# Side-chain changes in a minibinder against a Nudix hydrolase domain

Target, a Nudix hydrolase domain-containing protein: MPKKSAGLLPFRRRGDVLEVLIAHPGGPFWSRKDLGAWSVVKGEYTDEDPRDAARREFTEETGYEPPEELSIELPVITQRGGKIVTVFAVEADFDPASAVSNTFEMEWPPKSGTKTTFPEIDRVEWFSVAEARSKLNAAQVVLLDHLQENVVD

Starting minibinder, 76 residues: MSLAEKAEKSAKELEKALELDDKEFEKAFRKLKSLLLYMMSQAKSPEEKKEVEEFVDRAYALMMKKDLKIAEKQNQ

Structure prediction before any mutation:
Amino acid sequence: MPKKSAGLLPFRRRGDVLEVLIAHPGGPFWSRKDLGAWSVVKGEYTDEDPRDAARREFTEETGYEPPEELSIELPVITQRGGKIVTVFAVEADFDPASAVSNTFEMEWPPKSGTKTTFPEIDRVEWFSVAEARSKLNAAQVVLLDHLQENVVD
Amino acid sequence: MSLAEKAEKSAKELEKALELDDKEFEKAFRKLKSLLLYMMSQAKSPEEKKEVEEFVDRAYALMMKKDLKIAEKQNQ
Repeated sequence: MPKKSAGLLPFRRRGDVLEVLIAHPGGPFWSRKDLGAWSVVKGEYTDEDPRDAARREFTEETGYEPPEELSIELPVITQRGGKIVTVFAVEADFDPASAVSNTFEMEWPPKSGTKTTFPEIDRVEWFSVAEARSKLNAAQVVLLDHLQENVVD
Repeated sequence: MSLAEKAEKSAKELEKALELDDKEFEKAFRKLKSLLLYMMSQAKSPEEKKEVEEFVDRAYALMMKKDLKIAEKQNQ
């Protein structure tokens, strides 16, 4: 069965500018990568409502509690590895400096026997939709088009 | 075979995988990433660090090409 992920995409308005909150991956491989490296906050799930999974993963990865208000289900996308991703957009305003990510462990240095802990997400930031198009994993950029179509009515 | 030679071979395998399905690409990418993480941990001289960073940049560029190919399919 294909791997399924659910994610949450917060958006906010700053004047006429629509902004989204997206995340930069943690760990040594990604530390100096920027354009194309950012992602919607998401995680894998199996037997749960994807909207509930998106909310749970968001809190696990950022420490924020998403608002209770209705989120907008965006059309599903596919990423590298054949991963199917369902994203829910929600209007919210979070302080990026307050984010606290869940962590993962890996053997680092490799083949050392030493386990090192890294955050799953090393930071979140607000970007205008225009900026986010260059920051996001290219497979996710279409989500920004969907957001704009659904939010500005 | 030196680490740099292993990285070169793995990078060429990844480049070939651009034309394969997404699972084959991801497998090749994870293999190269694992090797590059090891090389990063072992690099001491500025030259060694520069060499591994060039491989990381190359792996990253291939990943971005794959992401773009996926994005193009979603627009069709």

All structures and binding outcomes here are computer predictions, not measurements.

The binder met the target with its second and third helices. At one part of the site, the target offered a nonpolar surface made of Pro28, Phe29, Trp30, Trp108, Pro109 and Pro110, bordered by Lys33 and Lys111. At another, it presented the stretch from Ile77 to Gly81, including the positively charged Arg80, along with Ala138 and Ala139. Each trial changed the best design so far, called the template, and was compared with it.

## Trial 1

The change modeled was Gln74→Asn, in helix 3, and it appeared to enhance binding. Like the glutamine, the asparagine packed against target Ile77 and hydrogen-bonded to the backbone of Thr78 and Ala139. Binder Asn75 gained a contact with target Val142, while binder Asp67 lost one with target Ala138. An amide shorter by one methylene may have let this end of the helix settle closer. Asn74 was carried forward.

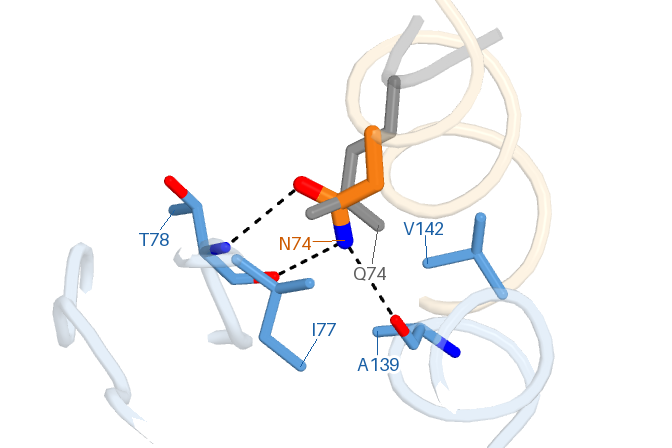
Gln74→Asn beside target Ile77, Thr78, Ala139 and Val142, with the old side chain gray, the new one orange and target residues blue. The close-ups each come from a single predicted structure, whose polar contacts are dashed; the text follows the consensus of the predictions, so the two can differ.

## Trial 2

Leu37→Tyr, Lys66→Tyr and Asp67→Trp together were expected to lower affinity sharply. The variant could not be placed reliably on the target. In the template, Leu37 lay against target Pro28, Phe29 and Trp108, while Lys66 and Asp67 both touched target Arg80, the aspartate through a salt bridge. Crowding by the new rings and loss of that charge pair were both plausible causes.

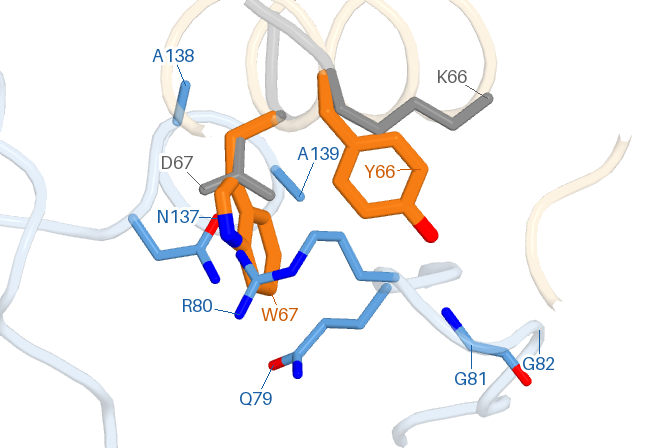
Asp67→Trp and Lys66→Tyr, overlaid on the template's pose, near target Arg80, Asn137 and Ala138.

## Trial 3

Computationally, the binder carrying Glu53→Ile, Asp57→Asn and Leu68→Phe bound far less favorably than the template. Its position on the target was uncertain. Asp57 had formed a salt bridge with target Lys33, Glu53 had grazed target Arg32 and Lys33, and Leu68 had rested on target Ala138. Removing two acids opposite a basic loop probably hurt, though the bulkier phenylalanine could also have contributed.

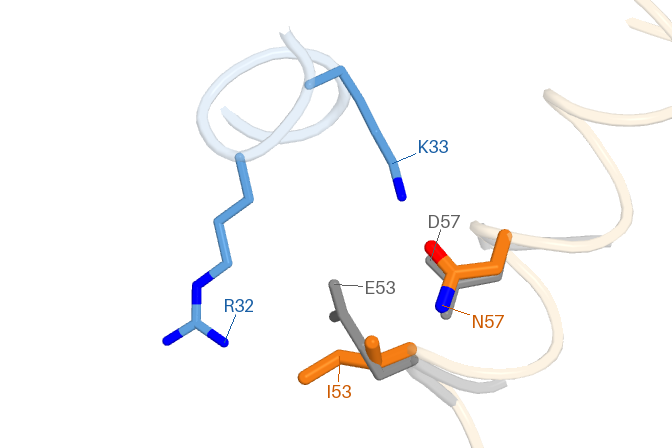
Glu53→Ile and Asp57→Asn, overlaid on the template's pose, facing target Arg32 and Lys33.

## Trial 4

Of the template and the Asp67→Asn variant, the better predicted binder was the template, by a wide margin. The aspartate had packed and paired with target Arg80, whereas the asparagine held no consistent target contact. Helix 2 also loosened, with Glu26, Met40 and Ser41 losing target Gly81, Pro28 and Trp108, respectively. Asparagine is almost the same size as aspartate, which pointed to the negative charge as the important feature.

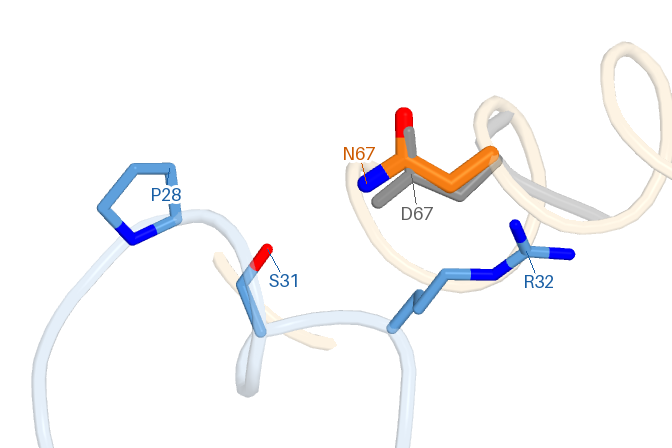
Asp67→Asn, with the template overlaid on the variant's pose and target Pro28, Ser31 and Arg32 drawn.

## Trial 5

Put simply, Lys33→Trp in helix 2 made the modeled binder stick much less tightly. No dependable pose emerged. The binder's lysine had packed against target Phe29, as the hydrocarbon part of a lysine readily can. An indole might seem a natural partner for that ring, but it may have been too broad and rigid for the space.

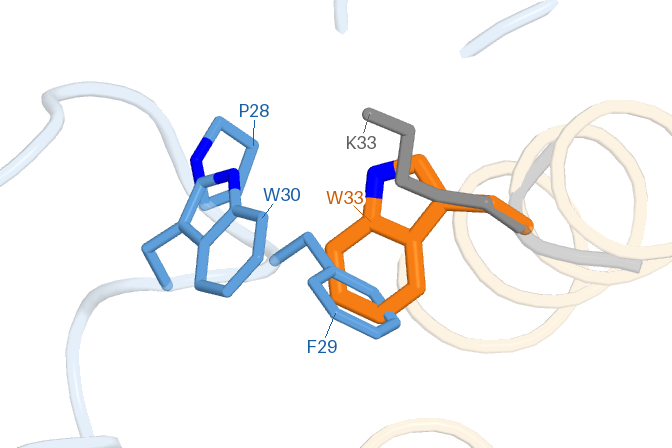
Binder Lys33→Trp, overlaid on the template's pose, beside target Pro28, Phe29 and Trp30.

## Trial 6

Next came Asn74→Tyr, which appeared in the model to impair binding severely. The complex no longer had a well-defined arrangement. Asn74 had sat against target Ile77 and bonded to the backbone of Thr78 and Ala139. Both amides tried here had made those bonds, and a long phenol ring probably could not reproduce their geometry.

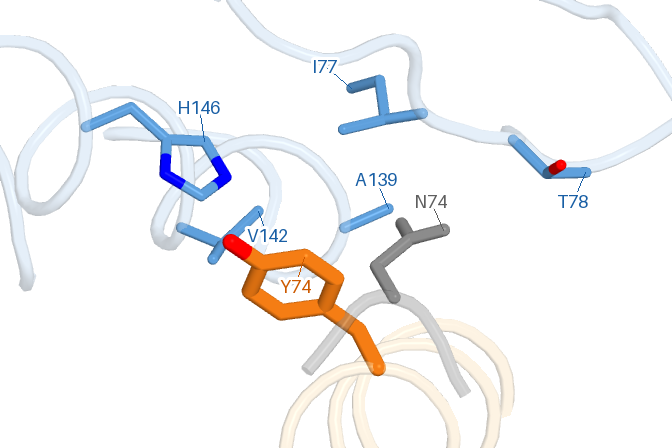
Asn74→Tyr, overlaid on the template's pose, among target Ile77, Thr78, Ala139, Val142 and His146.

## Trial 7

The combination of Leu36→Tyr, Gln42→Val and Ala71→Gly was expected to reduce affinity greatly. It yielded no trustworthy pose. Leu36 and Gln42 had only brushed target Phe29 and Pro110, respectively, while Ala71 had packed on target Ala138. These modest contacts did not explain so large a drop. Glycine and valine both favor helices less than the residues they replaced, so the binder's own structure may have suffered.

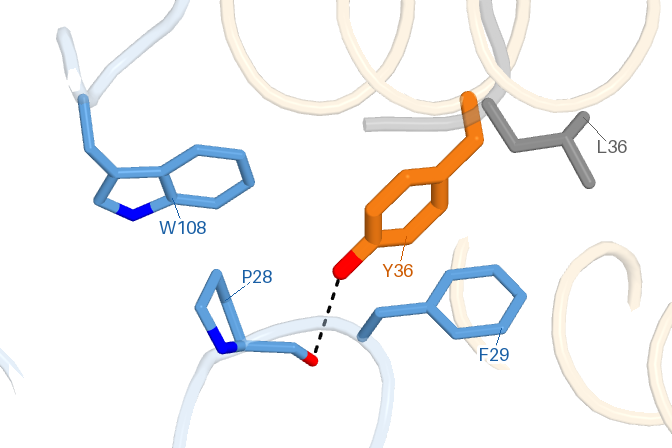
Leu36→Tyr near target Pro28, Phe29 and Trp108.

## Trial 8

With Tyr38→Leu, Met40→Leu and Ile70→Val, the computed binding compared unfavorably with the template's. Leu38 kept target Pro110 but lost Lys111, and Leu40 only skimmed target Pro28, where the methionine had packed. Val70 kept target Gln79 and Ala139 but lost Arg80. Binder Asp67 and Asn75 also lost packing on target Arg80 and Val142, respectively. Each new side chain was shorter than the old, suggesting a shared loss of reach.

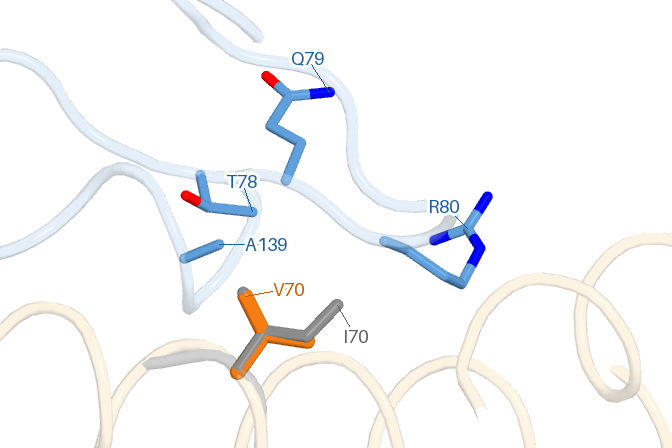
Ile70→Val beside target Thr78, Gln79, Arg80 and Ala139.

## Trial 9

Between the template and a variant with Glu53→Pro, Lys66→Ile and Leu68→Asn, the prediction strongly favored the template. The variant found no convincing position. The changes replaced a glancing contact with target Arg32 and Lys33, packing on Arg80, and packing on Ala138, respectively. Proline lacks the backbone NH that a helix uses for hydrogen bonding and may have distorted helix 3, but it was not tested alone.

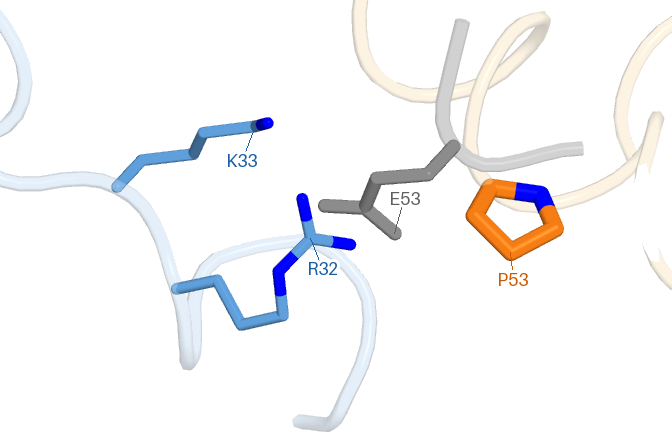
Glu53→Pro opposite target Arg32 and Lys33.

## Trial 10

Asp67→Ser, in short, was predicted to make the binder hold on far more weakly. The model could not settle on a pose. Serine can hydrogen-bond, but it is short and neutral and cannot replace the salt bridge to target Arg80. Together with the asparagine result, this suggested that polarity alone was not enough here.

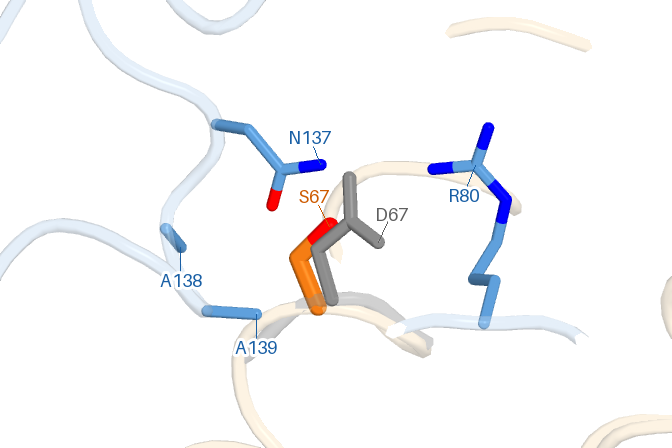
Asp67→Ser, overlaid on the template's pose, near target Arg80, Asn137, Ala138 and Ala139.

## Trial 11

This trial modeled Ser41→Ala, Tyr60→Phe and Lys66→Gln, which together appeared to strengthen binding. Ala41 kept target Trp108 and Pro109 but let go of Pro110. Phe60 gave up the tyrosine's hydrogen bonds to the backbone of target Leu35 and Ala37, and packed on Trp30, Lys33 and Ala37. Gln66 stayed against target Arg80. Elsewhere, binder Asp22 gained packing on Arg80 and hydrogen bonds to the backbone of target Gly81 and Gly82.

Alanine suits both a helix and a nonpolar surface, and glutamine removed a positive charge beside an arginine. Either could have helped, but no change was isolated. All three were carried forward with Asn74 as the new template.

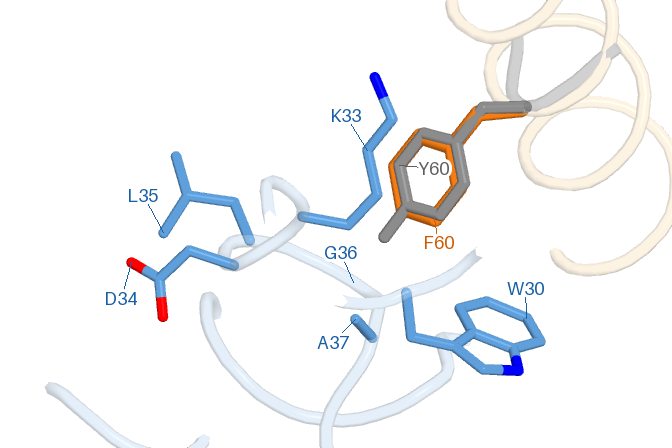
Tyr60→Phe beside target Trp30, Lys33, Leu35 and Ala37.

## Trial 12

Tyr38→Glu, Met39→Phe and Asp67→Asn were expected to weaken affinity drastically. No reliable complex was obtained. Tyr38 had covered target Pro110 and Lys111, Met39 had made no regular target contact, and Asp67 had paired with target Arg80. Asp67→Asn had been very damaging by itself on the earlier template, so it was the likeliest cause.

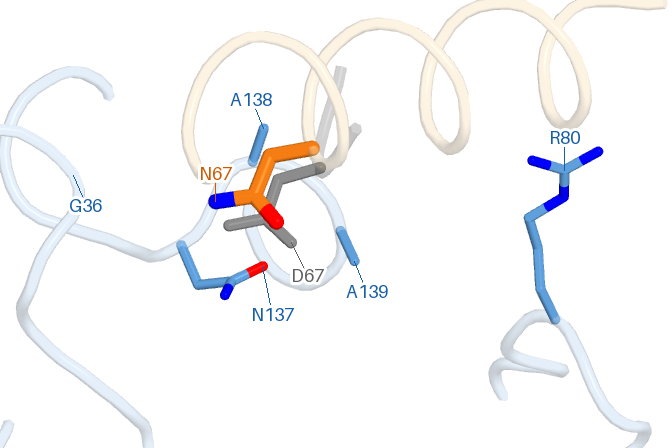
Asp67→Asn near target Arg80, Asn137, Ala138 and Ala139.

## Trial 13

In the calculation, the binder with Glu26→Val, Gln42→Glu and Ala59→Leu bound much less well than the template. Its placement was unresolved. Glu26, in helix 2, had formed its own salt bridge with target Arg80 and packed on Gly81, while Gln42 and Ala59 had made only marginal contact with target Pro110 and Phe29. Valine could not supply that charge pair, although crowding by Leu59 was also possible.

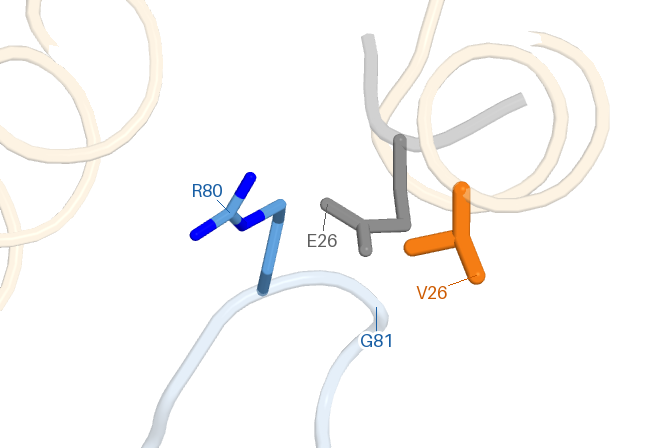
Glu26→Val beside target Arg80 and Gly81.

## Trial 14

Of the template and the Leu37→Phe variant, neither was clearly the better predicted binder. The phenylalanine kept the leucine's contacts with target Pro28, Phe29 and Trp108 and added Met106. Binder Ala59 and Phe60 gained packing on target Phe29, but binder Ala41 lost target Trp108. The pocket seemed to accept a larger hydrophobe, with the gains perhaps offset nearby. The template kept its leucine.

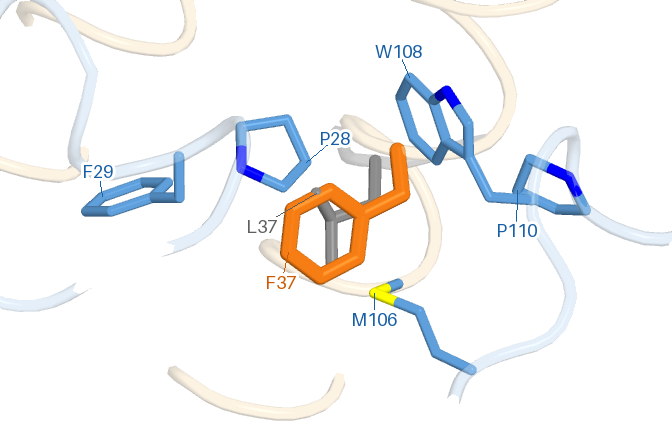
Leu37→Phe among target Pro28, Phe29, Met106, Trp108 and Pro110.

## Trial 15

Simply stated, Glu26→Asn, Glu53→Gln and Leu68→Lys loosened the binder's predicted grip. In this template, Glu26 formed a salt bridge with target Arg80 and Glu53 formed one with target Lys33. The neutral amides lost both and barely reached those residues. Lys68 likewise only grazed target Ala138, where leucine had packed. The binder still found a pose, but with poorer charge matching and less nonpolar contact, which probably explained the decline.

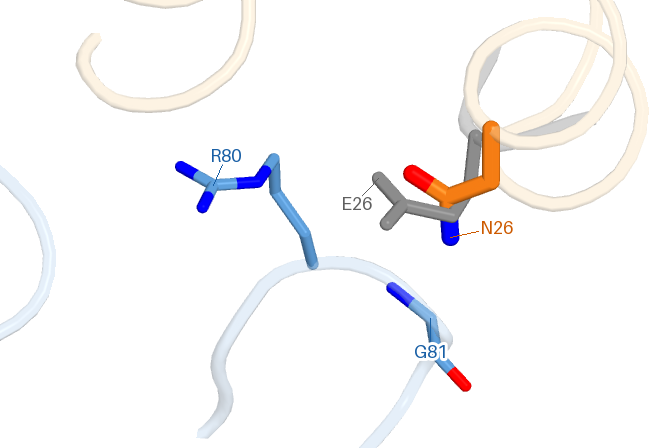
Glu26→Asn beside target Arg80 and Gly81.

## Trial 16

The changes modeled here were Glu26→Lys, Leu36→Met and Asn74→His, and they appeared to damage binding badly. No pose could be trusted. Lysine put a positive charge where glutamate had paired with target Arg80, and histidine replaced the amide that bonded to the backbone of target Thr78 and Ala139. Either could have been responsible. Leu36, which scarcely met target Phe29, seemed a less likely source.

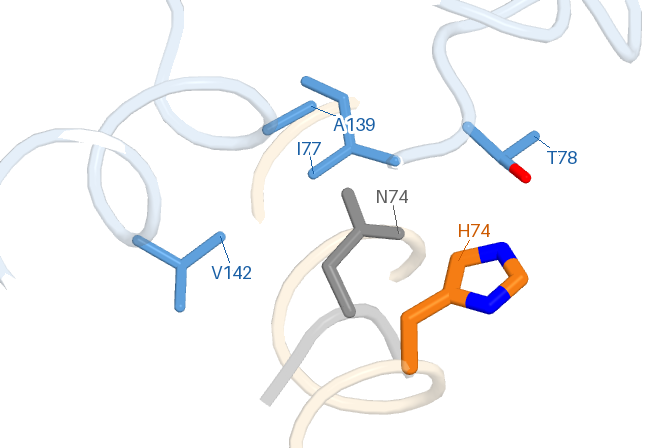
Asn74→His, overlaid on the template's pose, among target Ile77, Thr78, Ala139 and Val142.

## Trial 17

Glu26→Arg, Phe29→Met and Val56→Leu in the binder were expected to cut affinity steeply. The binding orientation was left uncertain. Charge reversal at position 26 would again be expected to repel target Arg80. Binder Phe29 and Val56 had both packed on the target's own Phe29, however, so reshaping that hydrophobic contact may have added to the loss.

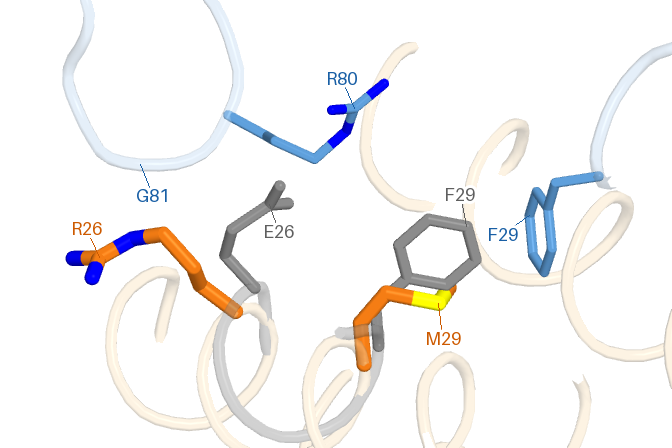
Binder Glu26→Arg and Phe29→Met with target Phe29, Arg80 and Gly81.

## Trial 18

Computationally, the variant carrying Lys6→Gln, Tyr38→Glu and Phe60→His bound less favorably than the template. Position 6, in helix 1, stayed off the interface. Glu38 kept target Pro110 and Lys111 and added a salt bridge to the lysine. His60 kept target Lys33 and hydrogen-bonded to the Leu35 backbone, but lost packing on Trp30 and Ala37.

Binder Met40 and Val56 gained target Phe29 and Lys33, respectively, while Asp22, Ala41 and Leu68 lost packing on target Gly81, Trp108 and Ala138. The new polar bonds apparently did not make up for the lost packing.

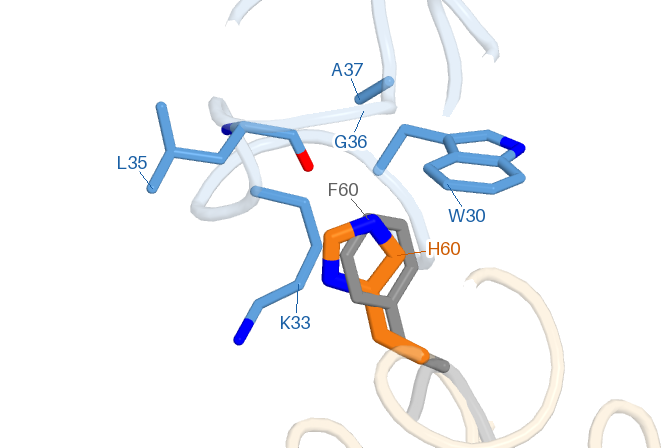
Phe60→His beside target Trp30, Lys33, Leu35 and Ala37.

## Trial 19

When Asp67→Asn alone was compared with the current template, the template was by far the better predicted binder. The variant had no credible pose once the aspartate's salt bridge to target Arg80 was removed. The changes adopted in trial 11 evidently had not made that charge dispensable.

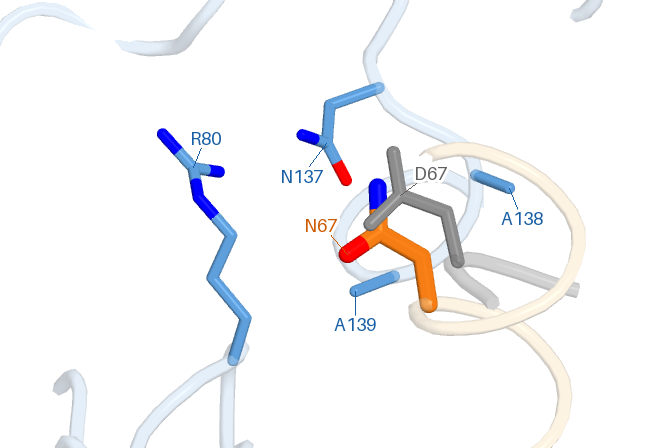
Asp67→Asn with target Arg80, Asn137, Ala138 and Ala139.

## The final design

The best design was the template from trial 11, carrying Ser41→Ala, Tyr60→Phe, Lys66→Gln and Gln74→Asn. It was predicted to bind far better than the starting design, and its interface was modeled with confidence.

Final sequence: MSLAEKAEKSAKELEKALELDDKEFEKAFRKLKSLLLYMMAQAKSPEEKKEVEEFVDRAFALMMKQDLKIAEKNNQ

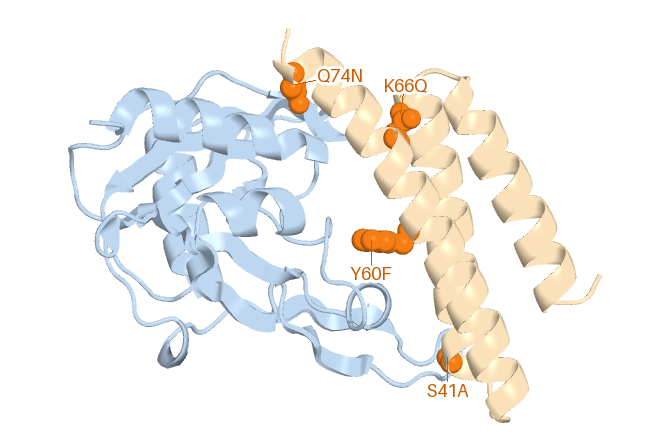
The whole final complex, with the target pale blue, the binder pale orange and side chains that differ from the start as orange spheres.

## What this target wants from a binder

Above all, the predictions favored negative charge around target Arg80. Binder Asp67 had the firmest support, since asparagine and serine each failed as single changes. Every variant that replaced Glu26 also fared worse, though always with other changes present. Neutral Gln66 was part of an improvement beside the same arginine, and binder Glu53 and Asp57 supplied acidic partners for target Lys33.

At position 74, the predictions favored a short amide that could bond to the backbone of target Thr78 and Ala139, with asparagine ahead of glutamine. Nearby, binder Leu68, Ile70 and Ala71 provided nonpolar packing on target Ala138 and Ala139.

Over the target's aromatic and proline-rich surface, they favored hydrophobic side chains that fit: leucine or phenylalanine at binder position 37 and, on the evidence of combined changes only, Tyr38, Met40, Ala41 and Phe60.

The predictions argued against neutralizing or reversing the acids facing target Arg80, and against tryptophan at binder position 33 or tyrosine at 74. More tentatively, they disfavored shortening the packing side chains or putting proline or glycine into helix 3.